# An antibody Fv against an acidic site on a winged helix-turn-helix protein

Carboxylates are costly to take out of water, so a binder that covers an acidic surface has to repay them with hydrogen bonds or positive charge. The site on this winged helix-turn-helix domain-containing protein posed that problem, with the complication that aromatic, aliphatic and basic side chains lay among its aspartates and glutamates.

Target sequence: MNKMTQKEQLLKYFQEEDFSITTLECMQKLLILDLQGVIRDLKQDGHRIESFYMCKKNMYGDLKTFKRYYLIEDEHDYIQFEREREVLKGVTL

Starting Fv: VH: EVKLQESGPGLVAPSQSLSITCTVSGFSLSSYAINWVRQPPGKGLEWLGMILRAGRTSYNSALKSRLSISKDNSKSQVFLKMNSLQTDDTARYYCARWNVLPGSPPDNYWGQGTSVTVSS VL: DIELTQSPASLAVSLGQRATISCRASKSVIEVGKNRMFWYQQKPGQPPKLLIYLASNLFSGVPDRFWGSGSGTDFTLNIHPVEEEDAATYYCQHSYGEVYTFGAGTKLEIK

Predicted complex (target, then binder):
């Protein structure tokens, strides 16, 4: 029996596993298909979530952009988010 | 209301271990790091270490071999353990929550501290 | 590890005058564009109280006669005008690299 909502599962993931997630990772790990909707719900609850765009080519070589979302609760989260943003923002694989 | 309260043994013999509990209320340990600081009588502040929200720890390098910080999020408790006590470990021990997150008001909360005397 | 050297170790200042306390770091405490330096006041029998965060920002409820300045490795705390209640010990602290270090402290006495 699953006793957690999607919002509760995503918050638990952010707090206990990794403070960031992409849509693909969310689908793979939590089987949640509408990450953007769940992120909106967490923001409505007052959680601070930051993001930046990343890029990756699909199997046909087409460049796709997607967001990485970060739960920011502590200054250490913010420092790490800024470091990752400076290194990863706009990186094409 | 954010509160932190330390609880410790008061008196400990040399060569024994110290265990101090920091009990918190008004916030979740899954959301904030907790720092430990000590102050020997009449002397300055010494940072001991911290435990981050996901359980990773960082320690004062001079004390690292003798320190262990752990927590139980469900009990709202953080634990400091220090081994091989000497008389110069006599101090007031504090736990604290520090946060200077841009876009939010900064905060800085300390417990009142608990006095620990290491003596035979 | 980054060491902090505070000077002077003690300071006696007359009411209404200016007190200046120095803190020097053994290497830069800038992390993600911010000086990770803090100033605390401590009176006997009390936990420390934060005065200045990120080198130059005044913490809530702290009088504006306190201010911090400096960048990189050299920082100062200033108090002007000095008042009776400012008799205390002052500590600098950095938070660079998720390691926190306090300076040795500066005791301020009022003449």
């Amino acid at each position: 029996m699953n006793k957690m909502t999607q919002k509760e599962q995503l918050l638990k993931y952010f707090q206990e596993e990794d403070f960031s997630i992409t849509t693909l990772e969310c689908m793979q790990k939590l089987l949640i298909l509408d990450l953007q909707g769940v992120i909106r719900d967490l923001k409505q609850d007052g959680h601070r979530i930051e993001s930046f765009y990343m890029c990756k080519k699909n199997m046909y070589g087409d460049l796709k952009t997607f967001k990485r979302y970060y739960l920011i609760e502590d200054e250490h989260d913010y420092i790490q988010f800024e470091r990752e943003r400076e290194v990863l923002k706009g990186v094409t694989l | 209301e954010v509160k932190l309260q330390e609880s410790g043994p008061g008196l400990v013999a040399p060569s024994q271990s110290l265990s101090i509990t920091c009990t918190v209320s008004g916030f979740s340990l899954s959301s904030y790091a907790i720092n430990w600081v000590r102050q020997p009588p009449g002397k300055g502040l010494e940072w001991l270490g911290m435990i981050l929200r996901a359980g990773r720890t960082s320690y004062n390098s001079a004390l690292k071999s003798r320190l262990s910080i752990s927590k139980d999020n469900s009990k709202s408790q953080v634990f400091l353990k220090m081994n091989s006590l000497q008389t110069d470990d006599t101090a007031r021990y504090y736990c604290a929550r520090w946060n200077v997150l841009p876009g939010s008001p900064p905060d800085n909360y300390w417990g009142q501290g608990t006095s620990v005397t290491v003596s035979s | 590890d980054i060491e902090l050297t505070q000077s002077p170790a003690s300071l006696a200042v007359s009411l209404g005058q200016r007190a200046t306390i120095s803190c020097r770091a053994s290497k830069s405490v800038i992390e993600v564009g911010k000086n990770r330096m803090f100033w605390y006041q401590q009176k006997p029998g009390q936990p420390p109280k934060l005065l200045i965060y990120l080198a130059s920002n005044l913490f809530s409820g702290v009088p504006d006669r306190f201010w911090g300045s400096g960048s990189g490795t050299d920082f100062t705390l200033n108090i002007h005008p000095v008042e009776e209640e400012d008799a205390a010990t002052y500590y600098c602290q950095h938070s660079y690299g998720e390691v926190y270090t306090f300076g040795a402290g500066t005791k301020l006495e009022i003449k």

All structures and binding effects described here were predicted by computation, and none is an experimental result. Numbering is sequential along each chain and follows no antibody scheme. Binder residues are marked heavy or light, and unmarked residues belong to the target. Each variant was built on the current lead and compared with it, beginning with the starting Fv.

## The acidic stretch from E73 to D77

Heavy S31K + heavy A33V + heavy P102R + light Y100F gave a large predicted loss. In the starting Fv, heavy S31 hydrogen-bonded to E73, the backbone of heavy A33 to D74, and light Y100 to E75 and H76. Heavy P102 lay against Y78 and made a backbone hydrogen bond to R48. The variant could not be placed reliably on the target. Removing the tyrosine hydroxyl and putting an arginine near R48 were both plausible costs, but neither was tested alone.

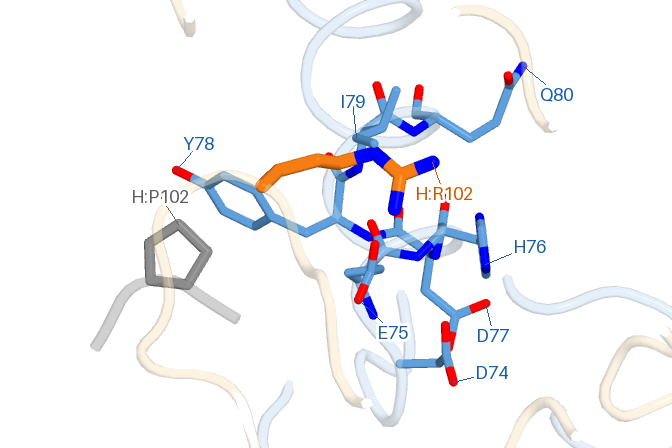
Heavy P102R overlaid on the earlier design's pose near D74, E75 and Y78, with the old side chain gray, the new one orange and target residues blue. These views use one predicted model apiece and draw its polar contacts as dashes; only those that persist from model to model count as bonds in the text.

With heavy R53S alone, computed binding went down sharply. This CDR-H2 arginine had formed salt bridges with E73 and D77 and rested against D77. No dependable complex emerged with serine, which is short and neutral, suggesting that the acidic pair needed the reach or charge of arginine.

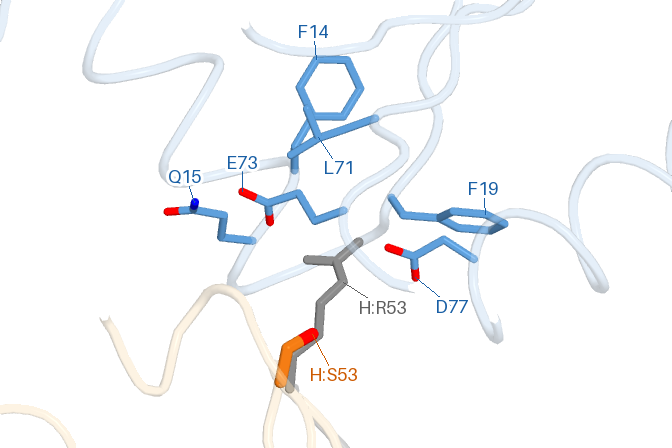
Heavy R53S overlaid on the earlier design's pose, with L71, E73 and D77.

## The flanks at F19, Y78 and R83

Heavy A54P + light E98D produced a predicted gain and became the current lead. Heavy A54 had only grazed Q15, whereas proline sat against D18 and F19. In CDR-L3, light 98 exchanged a marginal contact with H76 for a salt bridge to R83. Heavy L52 and heavy R56 also met F19, and heavy Y32 met D74, although heavy R53 lost its salt bridge to E73. Either the packing around F19 or the new charge pair could have supplied the benefit.

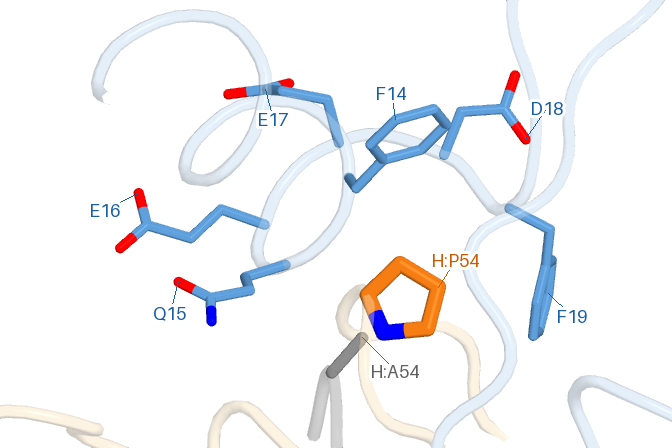
Heavy A54P beside Q15, D18 and F19.

Predicted binding was reduced by heavy L101S + light G97E. The CDR-H3 leucine had spanned I72, D74, E75 and Y78, while serine kept only the two acidic neighbors. Light 97 remained at the fringe of R83 with either side chain, so lost hydrophobic contact with I72 and Y78 was the likelier cause.

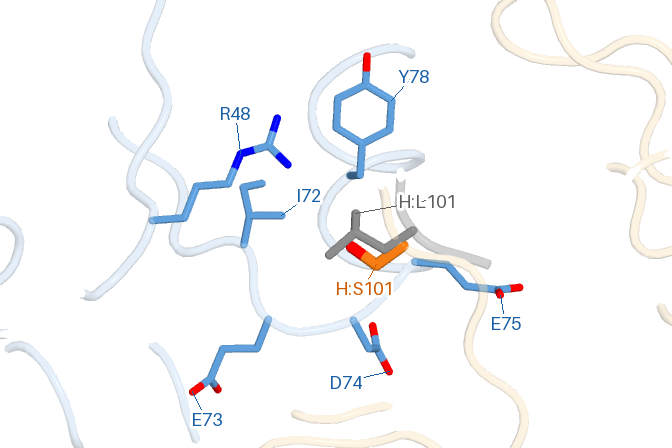
Heavy L101S among I72, D74, E75 and Y78.

## CDR-H1 and CDR-H2 around Q15 and H76

The calculation strongly disfavored heavy S31N + heavy Y32F + heavy A33S + light V32G. The hydrogen bond from heavy 31 moved from E73 to Q15, and heavy 33 still hydrogen-bonded to D74. Heavy F32 lacked the tyrosine's steady contact with D74, and glycine at light 32 left no side chain to cover E82. Heavy R53 regained its E73 salt bridge but lost a hydrogen bond to the L71 backbone, and heavy L52 left F19. The damage may have been the sum of these scattered losses.

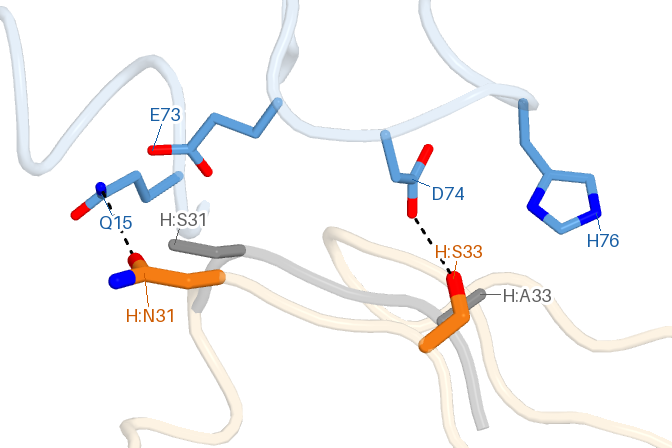
Heavy S31N + heavy A33S with Q15, E73, D74 and H76.

Heavy M50Q + heavy L52Y led to a large predicted loss. Both original side chains had lain against H76, with heavy L52 also touching F19. The variant had no reliable bound structure, so it can only be inferred that a polar amide, a bulky phenol or both fitted poorly against these rings.

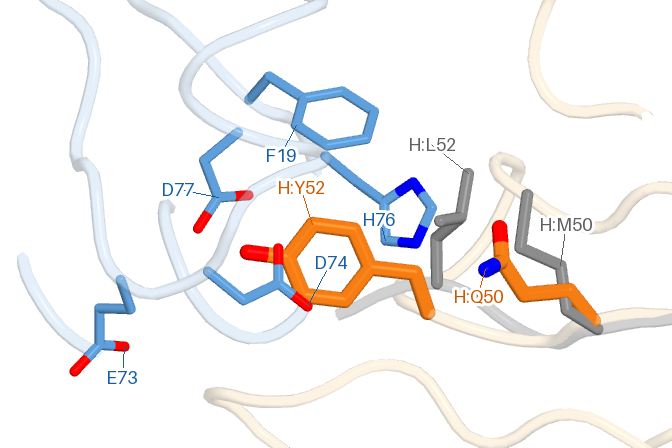
Heavy M50Q + heavy L52Y overlaid on the earlier design's pose near F19 and H76.

Heavy L52M left predicted binding essentially unchanged, and the current lead was kept. Methionine preserved the H76 contact, but it, heavy P54 and heavy R56 all lost touch with F19, and heavy R56 approached the like-charged R83. Meanwhile heavy R53 recovered its E73 salt bridge and heavy P54 shifted from D18 to E16. These changes may have roughly cancelled.

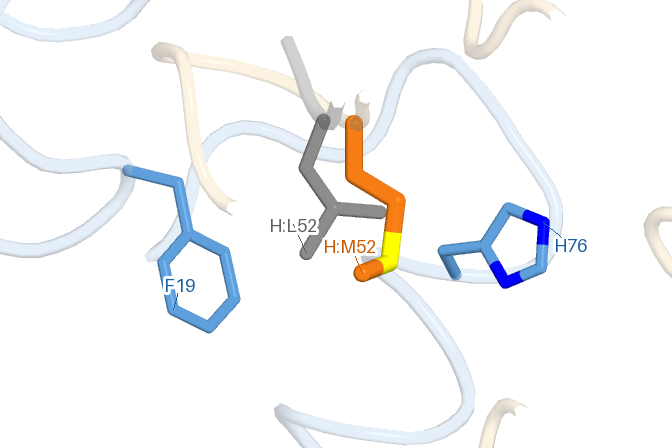
Heavy L52M with F19 and H76.

Computed binding went up with heavy S30T, which was carried forward. Both serine and threonine rested on Q15, and heavy R53 gained packing against L71 and E73. Threonine keeps the hydroxyl while adding a methyl branch, which may have improved the fit at Q15 or steadied the neighboring loops.

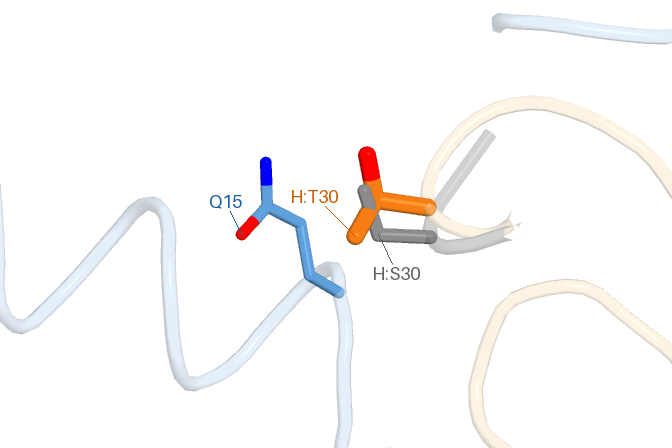
Heavy S30T next to Q15.

Heavy I34V + heavy R53K + heavy P54A + light Y96K was disfavored by the calculation. Lysine at heavy 53 paired with E73 and D77 and kept the hydrogen bond to the L71 backbone, but lost the one to the F14 backbone, along with packing on L71 and E73. Alanine at heavy 54 gave up D18 and F19, and heavy L52 and heavy R56 also left F19. The other replacements had no lasting target contact, which pointed to CDR-H2 as the probable source of the loss.

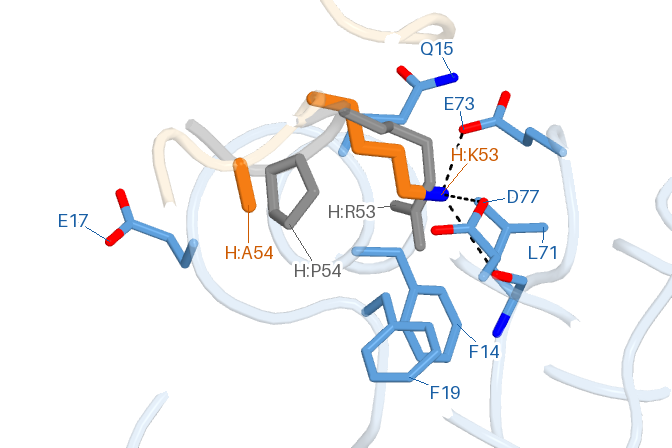
Heavy R53K + heavy P54A with F14, F19, L71, E73 and D77.

For heavy L52M + heavy S104R + heavy D107E + light Y96K, predicted binding improved, and all four replacements entered the current lead. Here methionine touched both F19 and H76, as leucine had. Heavy R104 only brushed E73, and heavy E107 and light K96 had no steady partner on the target. The contacts did not explain the gain, although extra positive charge may have suited the acidic surface at a distance.

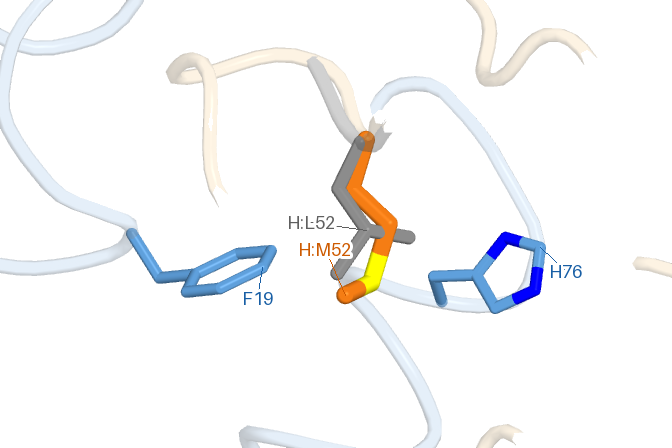
Heavy L52M shown with F19 and H76.

## CDR-H3 and the light chain around E75

Heavy S31T + heavy L101D + light D98E + light Y100V greatly reduced predicted binding. Heavy 31 still touched E73, and light 98 still paired with R83. Aspartate at heavy 101 found a salt bridge to R48 but abandoned I72, D74 and Y78, while valine at light 100 could not replace the tyrosine's hydrogen bonds to E75 and H76. A salt bridge between heavy R56 and D18 also disappeared. The new charge pair apparently could not offset these losses, perhaps because it also placed a carboxylate against E75.

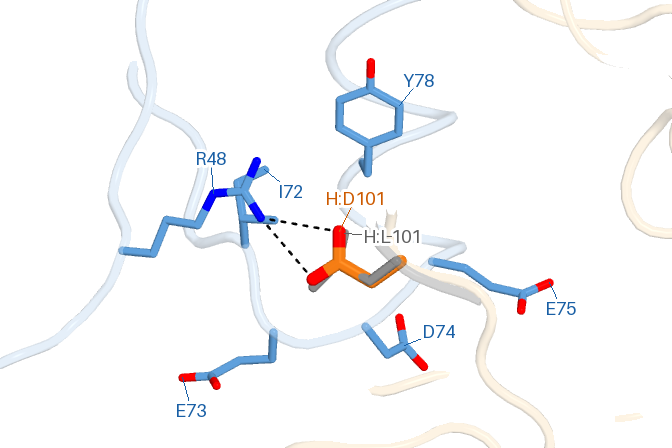
Heavy L101D with R48, I72, E75 and Y78.

A large predicted loss followed heavy R53L + heavy N99R + heavy L101K + light R36I. In the current lead, heavy R53 bridged to D77 and bonded to the F14 and L71 backbones, heavy N99 bonded to the E75 backbone, heavy L101 covered I72 and Y78, and light R36 paired with E75. The variant gave no trustworthy complex. Its net charge was unchanged, which suggested that the placement of charges and the fit around them mattered beyond their total.

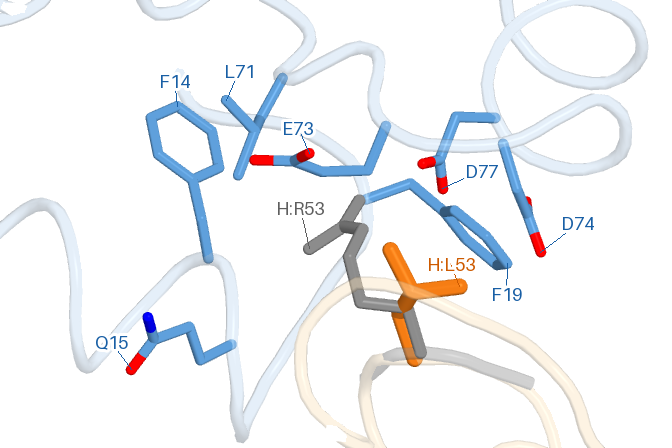
Heavy R53L overlaid on the earlier design's pose among F14, L71, E73 and D77.

## The heavy loops across D18, F19 and D74

Computed binding fell steeply with heavy Y32F + heavy P54N + heavy R56I + heavy R104A. Phenylalanine kept the D74 contact this time, but the other new side chains made no stable contacts. The packing of heavy P54 on D18 and F19 was gone, as were the D18 salt bridge and F19 contact of heavy R56. Heavy M52 also left F19. Dismantling this patch was the likeliest cause, and new polar contacts with E73 and R48 did not compensate.

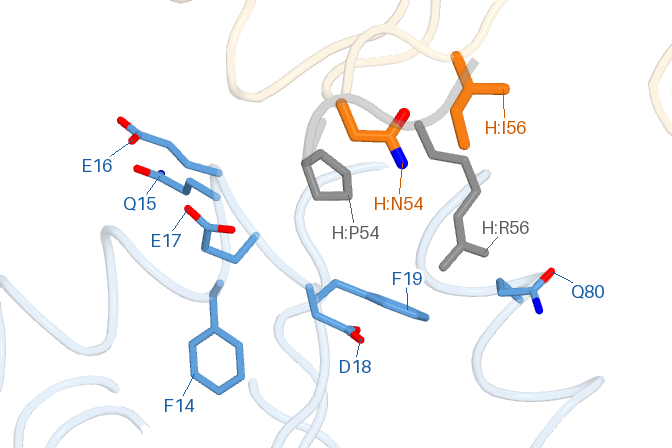
Heavy P54N + heavy R56I near E16, E17, D18 and F19.

Heavy M52F + heavy N99H + heavy P102L + light G97V was strongly disfavored by the calculation. Phenylalanine at heavy 52 held H76 but not F19. Histidine at heavy 99 lay against D74 and E75 without the asparagine's hydrogen bond to the E75 backbone. Leucine at heavy 102 added contact with I72, and light 97 stayed peripheral. The larger side chains may have displaced the loops, since heavy S31, heavy Y32 and heavy P54 also lost contacts and heavy R56 moved close to R83.

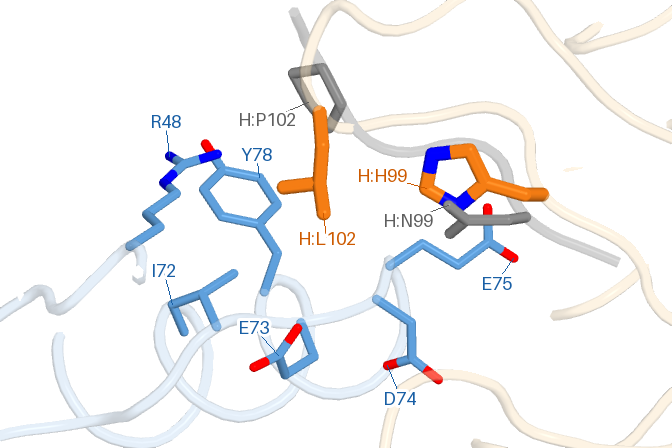
Heavy N99H + heavy P102L with I72, D74, E75 and Y78.

With heavy S31I + heavy Y32W, predicted binding was much reduced. The new residues still touched E73 and D74, respectively, and the contact changes lay in CDR-H2. Heavy M52 left F19, heavy R53 lost its packing against D77, heavy P54 slid from D18 toward E16 and E17, and heavy R56 neared R83. Added bulk in CDR-H1 probably disturbed the seating of the adjacent loop.

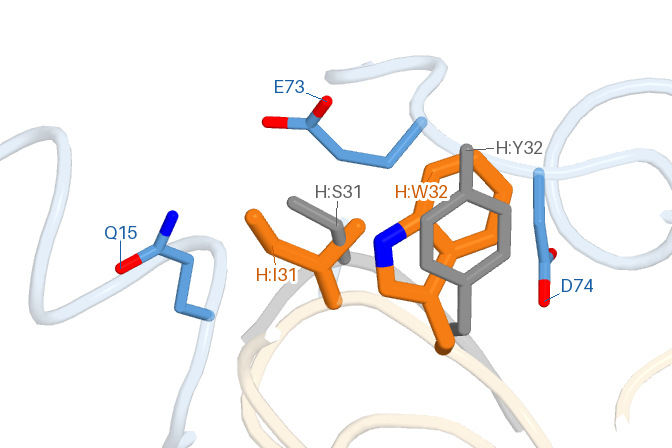
Heavy S31I + heavy Y32W with Q15, E73 and D74.

Heavy R53K + heavy N99H + heavy V100N + light E31S sent computed binding far down. Lysine paired with E73 and D77 but bonded to neither the F14 nor the L71 backbone. Histidine again lacked the bond to the E75 backbone, and serine at light 31 lost the R83 salt bridge. Asparagine at heavy 100 added a hydrogen bond to E75, evidently too little to balance these losses, whose individual weights were unknown.

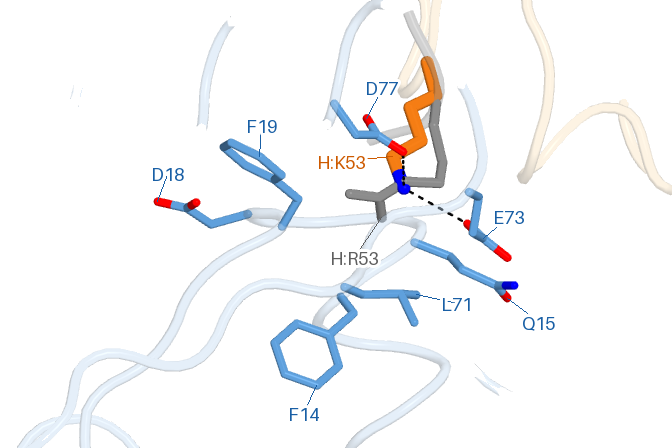
Heavy R53K with F14, L71, E73 and D77.

## The whole interface

The best design overall carried heavy S30T + heavy L52M + heavy A54P + heavy S104R + heavy D107E + light Y96K + light E98D. It showed a large predicted gain over the starting Fv, and its interface was modelled with confidence.

Its sequence: VH: EVKLQESGPGLVAPSQSLSITCTVSGFSLTSYAINWVRQPPGKGLEWLGMIMRPGRTSYNSALKSRLSISKDNSKSQVFLKMNSLQTDDTARYYCARWNVLPGRPPENYWGQGTSVTVSS VL: DIELTQSPASLAVSLGQRATISCRASKSVIEVGKNRMFWYQQKPGQPPKLLIYLASNLFSGVPDRFWGSGSGTDFTLNIHPVEEEDAATYYCQHSKGDVYTFGAGTKLEIK

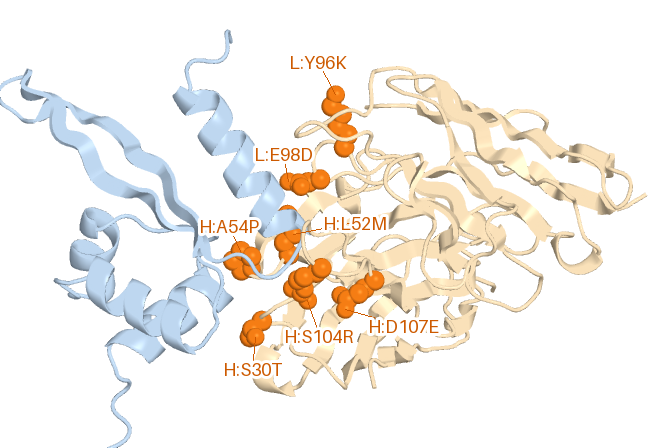
The whole final complex, with the target pale blue, the binder pale orange and side chains that differ from the start as orange spheres.

The predictions favored arginine at heavy 53, where it paired with D77 and hydrogen-bonded to the F14 and L71 backbones. Every variant that replaced it fared worse, although only serine was tested alone, and its salt bridge to E73 appeared dispensable. Around E75, the favored designs retained heavy N99 and light Y100 for hydrogen bonding and light R36 for charge. Carboxylates at light 31 and light 98 answered R83.

The calculations also favored close packing beside these polar contacts. That meant leucine at heavy 101 and proline at heavy 102 around Y78, methionine at heavy 50 on H76, and leucine or methionine at heavy 52 against H76 and F19. Proline at heavy 54 and arginine at heavy 56 covered D18 and F19, and threonine at heavy 30 suited Q15.

The warnings came mostly from combined replacements and were less certain for any one position. The predictions argued against extra bulk at heavy 31 and heavy 32, aromatic rings at heavy 52, polar or charged residues at heavy 101, loss of the light Y100 hydroxyl, and trading the packing around F19 for another charge pair at E73.